# Reading a nanobody interface on an acetyltransferase

The starting design is a nanobody modelled against a helical stretch and nearby loops of an acetyltransferase from Phaeocystidibacter marisrubri, possibly a single domain of that enzyme. All structures and binding effects here come from computation, with nothing measured.

Target: MFQAVLKDKPVYILGNSGHAWVVIDSMSVKPVGYLSMGVAEQNPYSLEYMGIETDVDLPVWSEDCQFVAGIGNNRVRRLAANAVRANGGVMTTVIDASARVSSSATISGGSYIGIGARINAFARIGEDCIINTNAIVEHECEVGDGSHIAPAAVLLGAVRVGAGTMIGANSVVKEGVRIGNDVQIGAGSVVLENVPDGETWVGNPARKLNK

Starting nanobody: QVQLVESGGGLVQAGDSLRLSCAASGRTSSNRLMGWFRQALGKEREFVAVIFTRSGITYYTDSVKGRFTISRDNAKNTVYLQMNSLKPEDTAVYYCARDVRYDSEGYFYEDSADYWGQGTQVTVSS

Here is the predicted structure of the unmutated complex.
Amino acid sequence: MFQAVLKDKPVYILGNSGHAWVVIDSMSVKPVGYLSMGVAEQNPYSLEYMGIETDVDLPVWSEDCQFVAGIGNNRVRRLAANAVRANGGVMTTVIDASARVSSSATISGGSYIGIGARINAFARIGEDCIINTNAIVEHECEVGDGSHIAPAAVLLGAVRVGAGTMIGANSVVKEGVRIGNDVQIGAGSVVLENVPDGETWVGNPARKLNK
Amino acid sequence: QVQLVESGGGLVQAGDSLRLSCAASGRTSSNRLMGWFRQALGKEREFVAVIFTRSGITYYTDSVKGRFTISRDNAKNTVYLQMNSLKPEDTAVYYCARDVRYDSEGYFYEDSADYWGQGTQVTVSS
């Protein structure tokens, strides 16, 4: 159903800042190093810097290991994960021990399922997603690659969320609503109707925010 | 020495198609990201499309999605940009780029590559 971090293989994390530390605290096996665009200013887990994920010459590409995403920004997370895949690496999903995932749900690689998250029957979670603290993904929802369902957000039954979308903290999306790609839903919103690609919606009821 | 040679530009009418080619020679790539940028008269060079040459994974700027397709032929060390349904706003000098990087926010800016071709003009008349 979904690929969990394997205890007997080294794990490397993409990123080494706020979200990476959240991901590390959810892992039973600490990463041995990290990849990022440069050496991190803070290194509280004493991780070895392995290089930039786009560099074809890194020793990790020939190692029997696995990679997890620790980047909060949707665009950067997806790019970094795809750089790993382009170099032959395998992106693995991290699931916090307190999360509850239905046996009929599917979760693709490179995702993070956070503390207290709930994923119900036949939900489909794409690659490189974040299903954050106490987020609820109800039955038959679809969440596109690289999307972030923020803390305490609720997707009601059969909601569809496109790729690269942010569903803001403590928002709720009505059953059957379709939300496009690269959408931003503001924190605390109540989404009652479909949202086209690329739009920002806020409020209760949610409405398009003018740029 | 790295050389990137673009070809395939020209003058066309709105709705037409063009295919650009970029042949790369010289040192092997330090990363696997190649692509196309464009610069319209009086504007900064902007990202159009990139490809991870080994895996074939692609990214596009929003204004060209569904119309442009980037592809590669690794045996010839060449990338292509198929441009369909061309619009006057696609008029620009198109530059091939190699060893393309993205910034901390995931964007490809005008100076996001180590190596650049000399450019090929694409002009789309209304």
């Amino acid at each position: 159903m979904f690929q969990a971090v394997l205890k007997d293989k080294p794990v490397y994390i993409l990123g080494n800042s706020g979200h990476a530390w959240v991901v590390i605290d959810s892992m039973s096996v600490k990463p041995v190093g990290y990849l990022s665009m440069g050496v991190a200013e803070q290194n509280p887990y004493s991780l070895e810097y392995m290089g930039i994920e786009t560099d074809v010459d890194l020793p990790v590409w020939s190692e029997d290991c696995q990679f997890v995403a620790g980047i909060g920004n949707n665009r950067v997370r997806r790019l970094a994960a795809n750089a790993v895949r382009a170099n032959g690496g395998v992106m693995t999903t991290v699931i916090d021990a307190s999360a509850r995932v239905s046996s009929s749900a599917t979760i693709s690689g490179g995702s993070y399922i956070g503390i207290g998250a709930r994923i119900n029957a036949f939900a489909r979670i794409g690659e490189d997603c974040i299903i954050n603290t106490n987020a609820i993904v109800e039955h038959e929802c679809e969440v596109g690659d690289g999307s972030h369902i923020a803390p305490a957000a609720v997707l009601l039954g059969a909601v569809r969320v496109g790729a690269g979308t942010m569903i803001g903290a403590n928002s709720v999306v009505k059953e059957g609503v379709r939300i496009g790609n690269d959408v931003q839903i503001g924190a605390g919103s109540v989404v009652l109707e479909n949202v086209p690609d690329g739009e920002t919606w806020v409020g209760n009821p949610a409405r398009k925010l003018n740029k | 020495q790295v050389q990137l040679v673009e070809s395939g530009g020209g003058l066309v009418q709105a709705g037409d198609s063009l295919r650009l080619s970029c042949a790369a020679s010289g040192r092997t790539s330090s990363n696997r990201l190649m692509g196309w940028f464009r610069q319209a008269l009086g504007k900064e060079r902007e990202f159009v499309a990139v490809i991870f040459t080994r895996s074939g994974i692609t990214y596009y700027t929003d204004s060209v999605k569904g119309r442009f397709t980037i592809s590669r032929d690794n045996a010839k060390n060449t990338v292509y940009l198929q441009m369909n349904s061309l619009k006057p706003e696609d008029t620009a000098v198109y530059y091939c780029a190699r060893d393309v990087r993205y910034d901390s926010e995931g964007y490809f800016y005008e100076d996001s590559a180590d190596y650049w071709g000399q450019g090929t003009q694409v002009t789309v008349s209304s």

Numbering is sequential along each chain, without an antibody scheme. CDR1 lies against the target's Thr54 and Val56, CDR2 covers its helix from Leu79 to Ala86, and CDR3 reaches its Met37, Glu53, Thr54, Arg75 and Leu79. Every change is made in the nanobody, on the best design so far, called the incumbent.

## 1. Positions 31 and 52

Are asparagine 31 to glutamine and phenylalanine 52 to arginine predicted to strengthen or weaken binding? To weaken it greatly.

In the incumbent, CDR1's Asn31 rests on target Thr54, and CDR2's Phe52 on target Asn82, Ala83 and Ala86. The variant has no reliable placement. A charged group probably suits that alanine-rich surface poorly, though either change could be responsible.

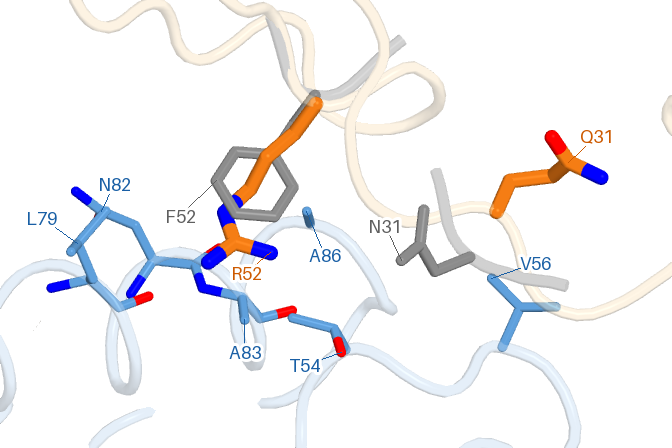
Arg52 and Gln31 overlaid on the earlier pose near target Thr54, Asn82 and Ala86, with old side chains gray, new ones orange and target residues blue. The close-ups each come from a single predicted structure, whose polar contacts are dashed; the description keeps to bonds found in a majority of the models.

## 2. Positions 102 and 104

Suppose tyrosine 102 to lysine and serine 104 to valine enter CDR3. What happens to binding? It is predicted to weaken sharply.

Tyr102 lies against target Met37, Thr54 and Leu79 and hydrogen-bonds to Glu53, whereas Ser104 only grazes target Met37 and Val76. No dependable pose emerges. Lysine could pair with glutamate, but lacks the ring's broad face.

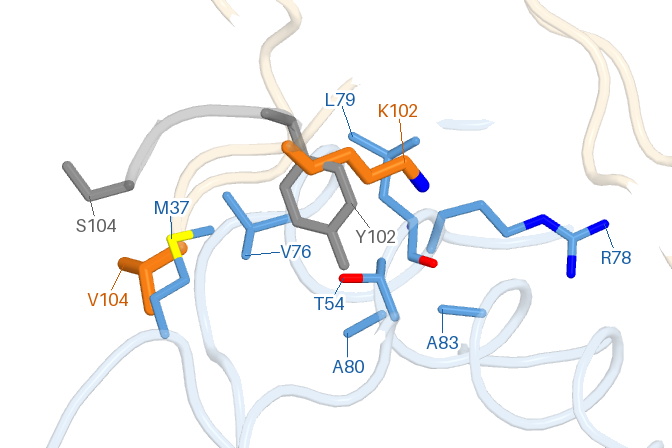
Lys102 and Val104 overlaid on the earlier pose near target Met37, Val76 and Leu79.

## 3. Positions 102 and 107

How does a variant with tyrosine 102 to arginine and tyrosine 107 to asparagine compare with the incumbent? It is expected to underperform by far.

CDR3 loses both the ring beside target Leu79 and the one resting on target Arg75, and its placement becomes uncertain. Polar replacements may not supply the same packing.

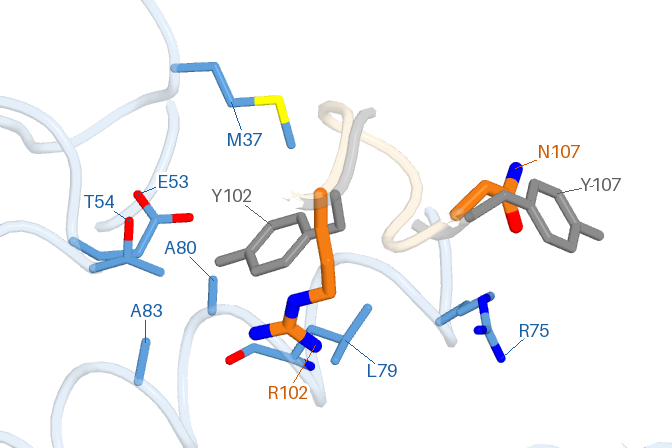
Arg102 and Asn107 overlaid on the earlier pose near target Glu53, Arg75 and Leu79.

## 4. Positions 32 and 57

Is there any binding penalty from arginine 32 to leucine with isoleucine 57 to arginine? None; the prediction is a large bonus.

In CDR1, Arg32 leans on target Val56, while Leu32 also reaches Thr54, Ala86 and Asn87. In CDR2, Arg57 keeps isoleucine's packing on target Asn82, adding a hydrogen bond to it and a salt bridge to Glu127, despite the like charge of nearby Arg85.

The binder's Phe52 now meets target Leu79 and its Arg54 meets target Val56 and Ala86, while its Asn31 loosens from target Thr54. Better nonpolar fit and charge pairing may both contribute. This variant becomes the incumbent.

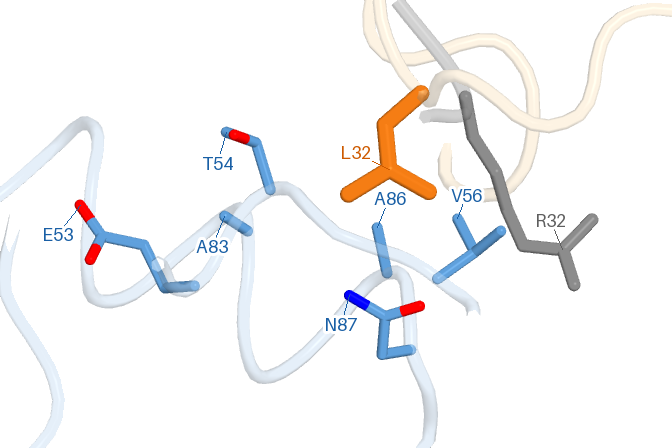
Arginine 32 to leucine among target Thr54, Val56, Ala86 and Asn87.

## 5. Positions 57 and 102

Would one anticipate a drop in predicted binding from arginine 57 to glutamine with tyrosine 102 to leucine? Yes, far weaker binding is predicted.

Neutral glutamine cannot make the salt bridge to target Glu127, and leucine cannot hydrogen-bond to target Glu53. Either loss might explain why the variant finds no convincing pose.

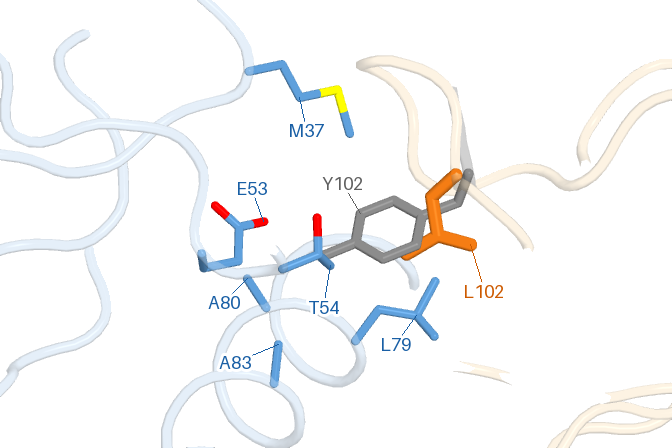
Leu102 overlaid on the earlier pose near target Met37, Glu53 and Leu79.

## 6. Positions 32 and 102

Which way does predicted binding move with leucine 32 to aspartate and tyrosine 102 to isoleucine? Steeply down.

Aspartate would put a charge where leucine nestles between target Val56 and Ala86, and isoleucine offers target Glu53 no partner. Both are plausible costs, but the pose is too uncertain to show new contacts.

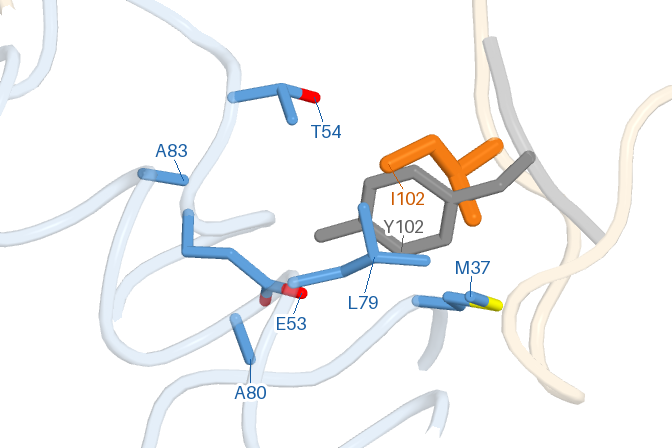
Ile102 overlaid on the earlier pose near target Glu53, Thr54 and Leu79.

## 7. Positions 32 and 54

Suppose the binder takes leucine 32 to tyrosine and arginine 54 to leucine. What follows? Modelled binding becomes much weaker.

Leu32 and CDR2's Arg54 both touch target Val56 and Ala86, and the variant has no trustworthy placement. Tyrosine may crowd this shared patch, or leucine may lack arginine's reach and polar tip.

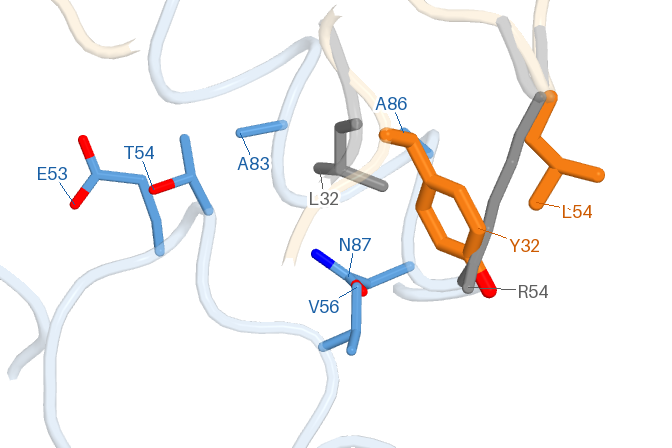
Tyr32 and Leu54 near target Thr54, Val56, Ala86 and Asn87.

## 8. Positions 52 and 107

How do phenylalanine 52 to asparagine and tyrosine 107 to phenylalanine fare against the incumbent? They are predicted to fall far short.

Asparagine offers the target helix much less nonpolar surface. Phe107 keeps a ring but lacks the hydroxyl of Tyr107, which in this incumbent hydrogen-bonds to target Arg75. No firm pose is found to separate these effects.

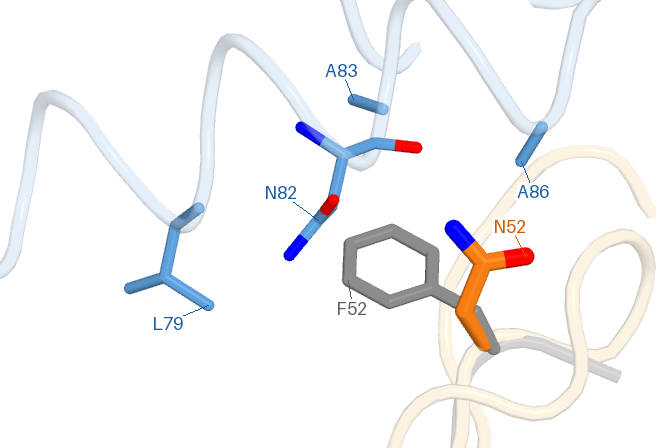
Asn52 overlaid on the earlier pose near target Leu79, Asn82, Ala83 and Ala86.

## 9. Positions 30 and 31

Do serine 30 to alanine and asparagine 31 to threonine carry a binding penalty? No, they bring a predicted gain.

Ala30 brushes target Val56 just as serine does, and Thr31 gives up asparagine's faint touch on target Thr54. The binder's Arg54 also loses its packing on target Val56, and its Glu105 a hydrogen bond to target Asn73. These contacts do not explain the improvement. Both changes carry forward.

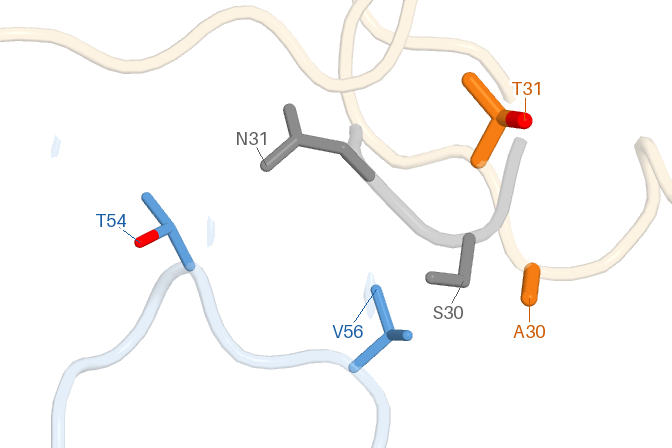
Ala30 and Thr31 near target Thr54 and Val56.

## 10. Positions 54 and 102

Should one expect poorer binding from arginine 54 to serine with tyrosine 102 to tryptophan? Yes, it is predicted to be much poorer.

Serine is probably too short to replace Arg54 on target Ala86. Tryptophan is aromatic, but bulkier than tyrosine and without its hydroxyl for target Glu53. The variant cannot be placed reliably, so a ring alone may not suffice.

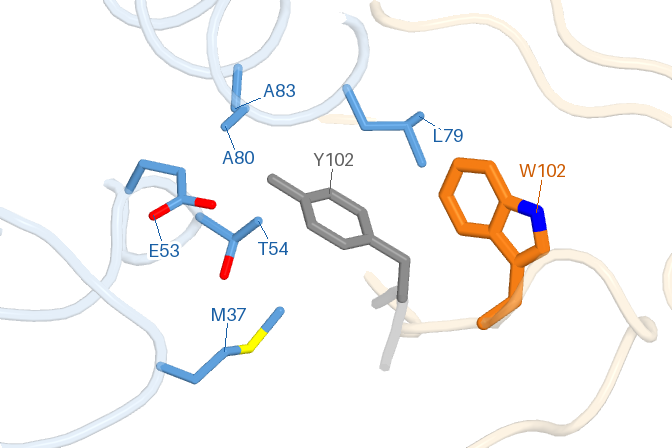
Trp102 overlaid on the earlier pose near target Met37, Glu53 and Leu79.

## 11. Positions 52 and 107

Are phenylalanine 52 to threonine and tyrosine 107 to leucine predicted to help or hurt binding? To hurt it badly.

Threonine is unlikely to span target Leu79 through Ala86 as Phe52 does, and leucine's side chain cannot hydrogen-bond to target Arg75. The resulting pose is unresolved.

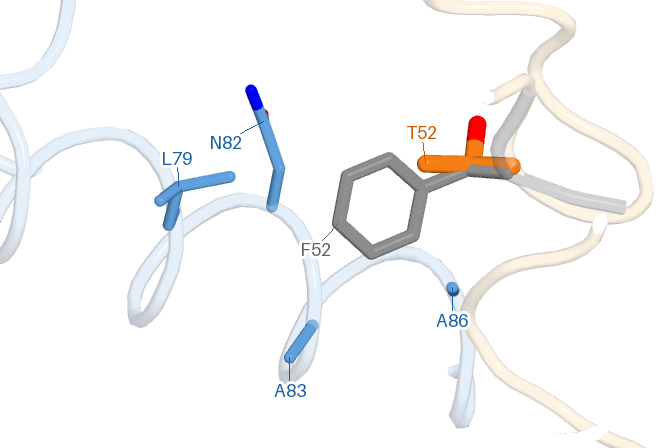
Thr52 overlaid on the earlier pose near target Leu79, Ala83 and Ala86.

## 12. Positions 54 and 107

What if arginine 54 to lysine joins tyrosine 107 to asparagine? Computed binding weakens, though the variant retains a pose.

Lys54 only skims target Ala86, where arginine packs. Asn107 hardly reaches target Arg75, losing tyrosine's packing and hydrogen bond, and a new backbone hydrogen bond from binder Gly106 to that arginine apparently cannot compensate. Since Asn107 permits a pose here, Arg102 may be the greater problem in variant 3.

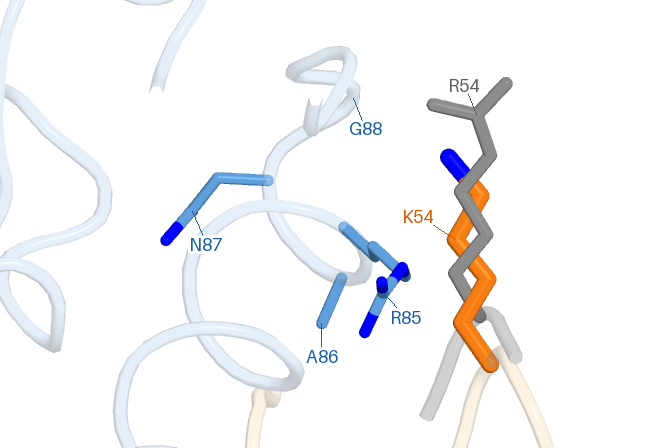
Arginine 54 to lysine near target Arg85, Ala86 and Asn87.

## 13. Positions 52 and 102

How does the incumbent compare with a variant carrying phenylalanine 52 to valine and tyrosine 102 to aspartate? The variant is predicted to be far weaker.

Both rings touching target Leu79 from these positions are gone, and no credible pose remains. Valine may be too small despite being nonpolar, and aspartate could repel target Glu53.

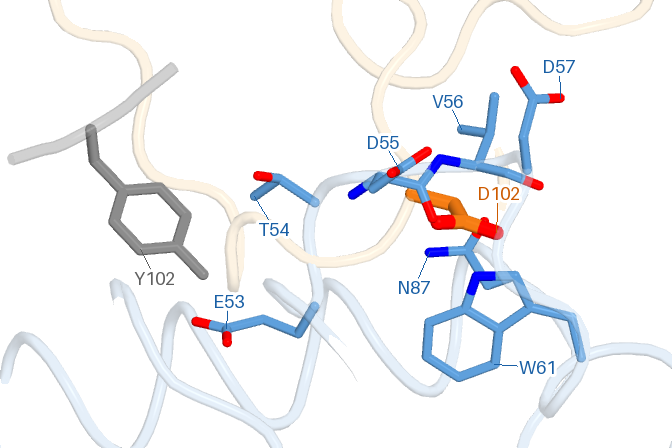
Asp102 overlaid on the earlier pose near target Glu53, Thr54 and Val56.

## 14. Positions 102 and 104

Is there a cost to tyrosine 102 to methionine with serine 104 to alanine? Yes, a heavy predicted penalty.

The binder's placement is again doubtful. Ser104 scarcely meets the target, so suspicion falls on methionine, which lacks both tyrosine's flat face and its hydrogen bond to target Glu53.

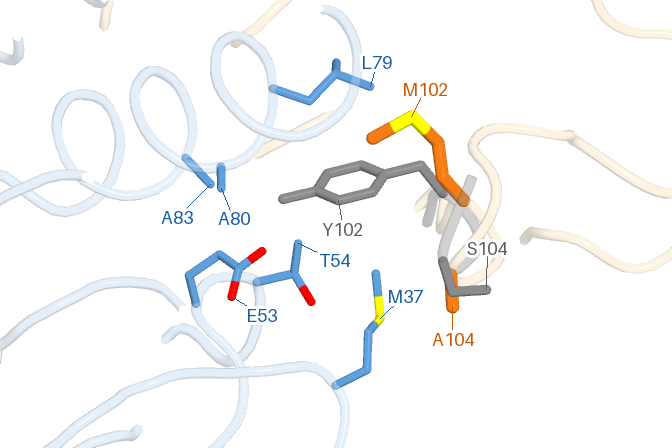
Met102 and Ala104 overlaid on the earlier pose near target Met37, Glu53 and Leu79.

## 15. Positions 30 and 55

Would one anticipate a drop in predicted binding from alanine 30 to glycine with serine 55 to valine? No, much stronger binding is predicted.

Gly30, like alanine, just brushes target Val56. Ser55 in CDR2 has no lasting contact in the incumbent, whereas Val55 packs against target Arg85 and Ala86. The binder's Arg54 gains a hydrogen bond to the backbone of target Ala86, and its Leu32 settles against target Asn87. Valine plausibly extends the nonpolar cover, although glycine may help too. Both changes are kept.

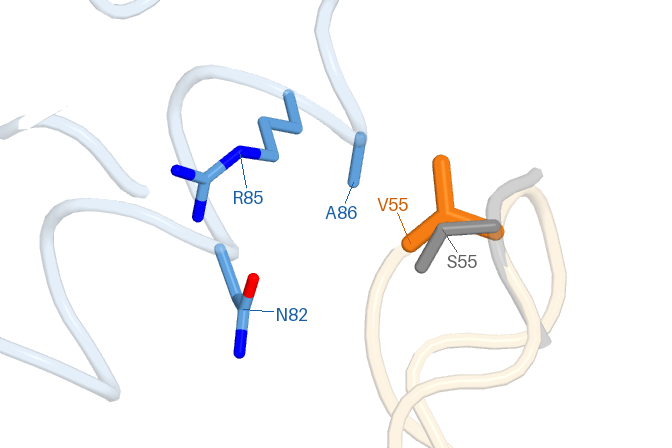
Serine 55 to valine beside target Asn82, Arg85 and Ala86.

## What this target wants

Variant 15 is the best overall, with far better predicted binding than the start and a confidently modelled interface. It carries Gly30, Thr31, Leu32, Val55 and Arg57.

Final nanobody: QVQLVESGGGLVQAGDSLRLSCAASGRTSGTLLMGWFRQALGKEREFVAVIFTRVGRTYYTDSVKGRFTISRDNAKNTVYLQMNSLKPEDTAVYYCARDVRYDSEGYFYEDSADYWGQGTQVTVSS

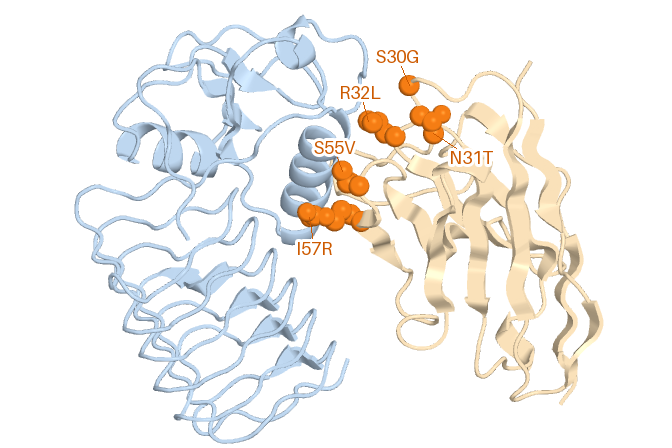
The final complex, with the target pale blue, the binder pale orange and side chains that differ from the start as orange spheres.

The predictions favor nonpolar cover around target Ala86: a ring at binder position 52, leucine at 32 and valine at 55. Around that cover they favor polar partners, with Arg54 bonding to the target's Ala86 backbone and Arg57 to its Asn82 and Glu127. In CDR3 they favor tyrosines that both pack and hydrogen-bond, Tyr102 at target Glu53 and Tyr107 at target Arg75. Binder Tyr59 and Phe108 also rest on target Leu79, and framework Lys65 pairs with target Asp182, but these positions are untested.

Changes always come in pairs, so single-residue lessons remain inferences. Still, the predictions argue against replacing Phe52 or Tyr102, since every such variant fares far worse, and more tentatively against charge or extra bulk at 32 and substitutions at 54 or 107. Positions 30 and 31 contribute little direct contact and appear to suit small side chains.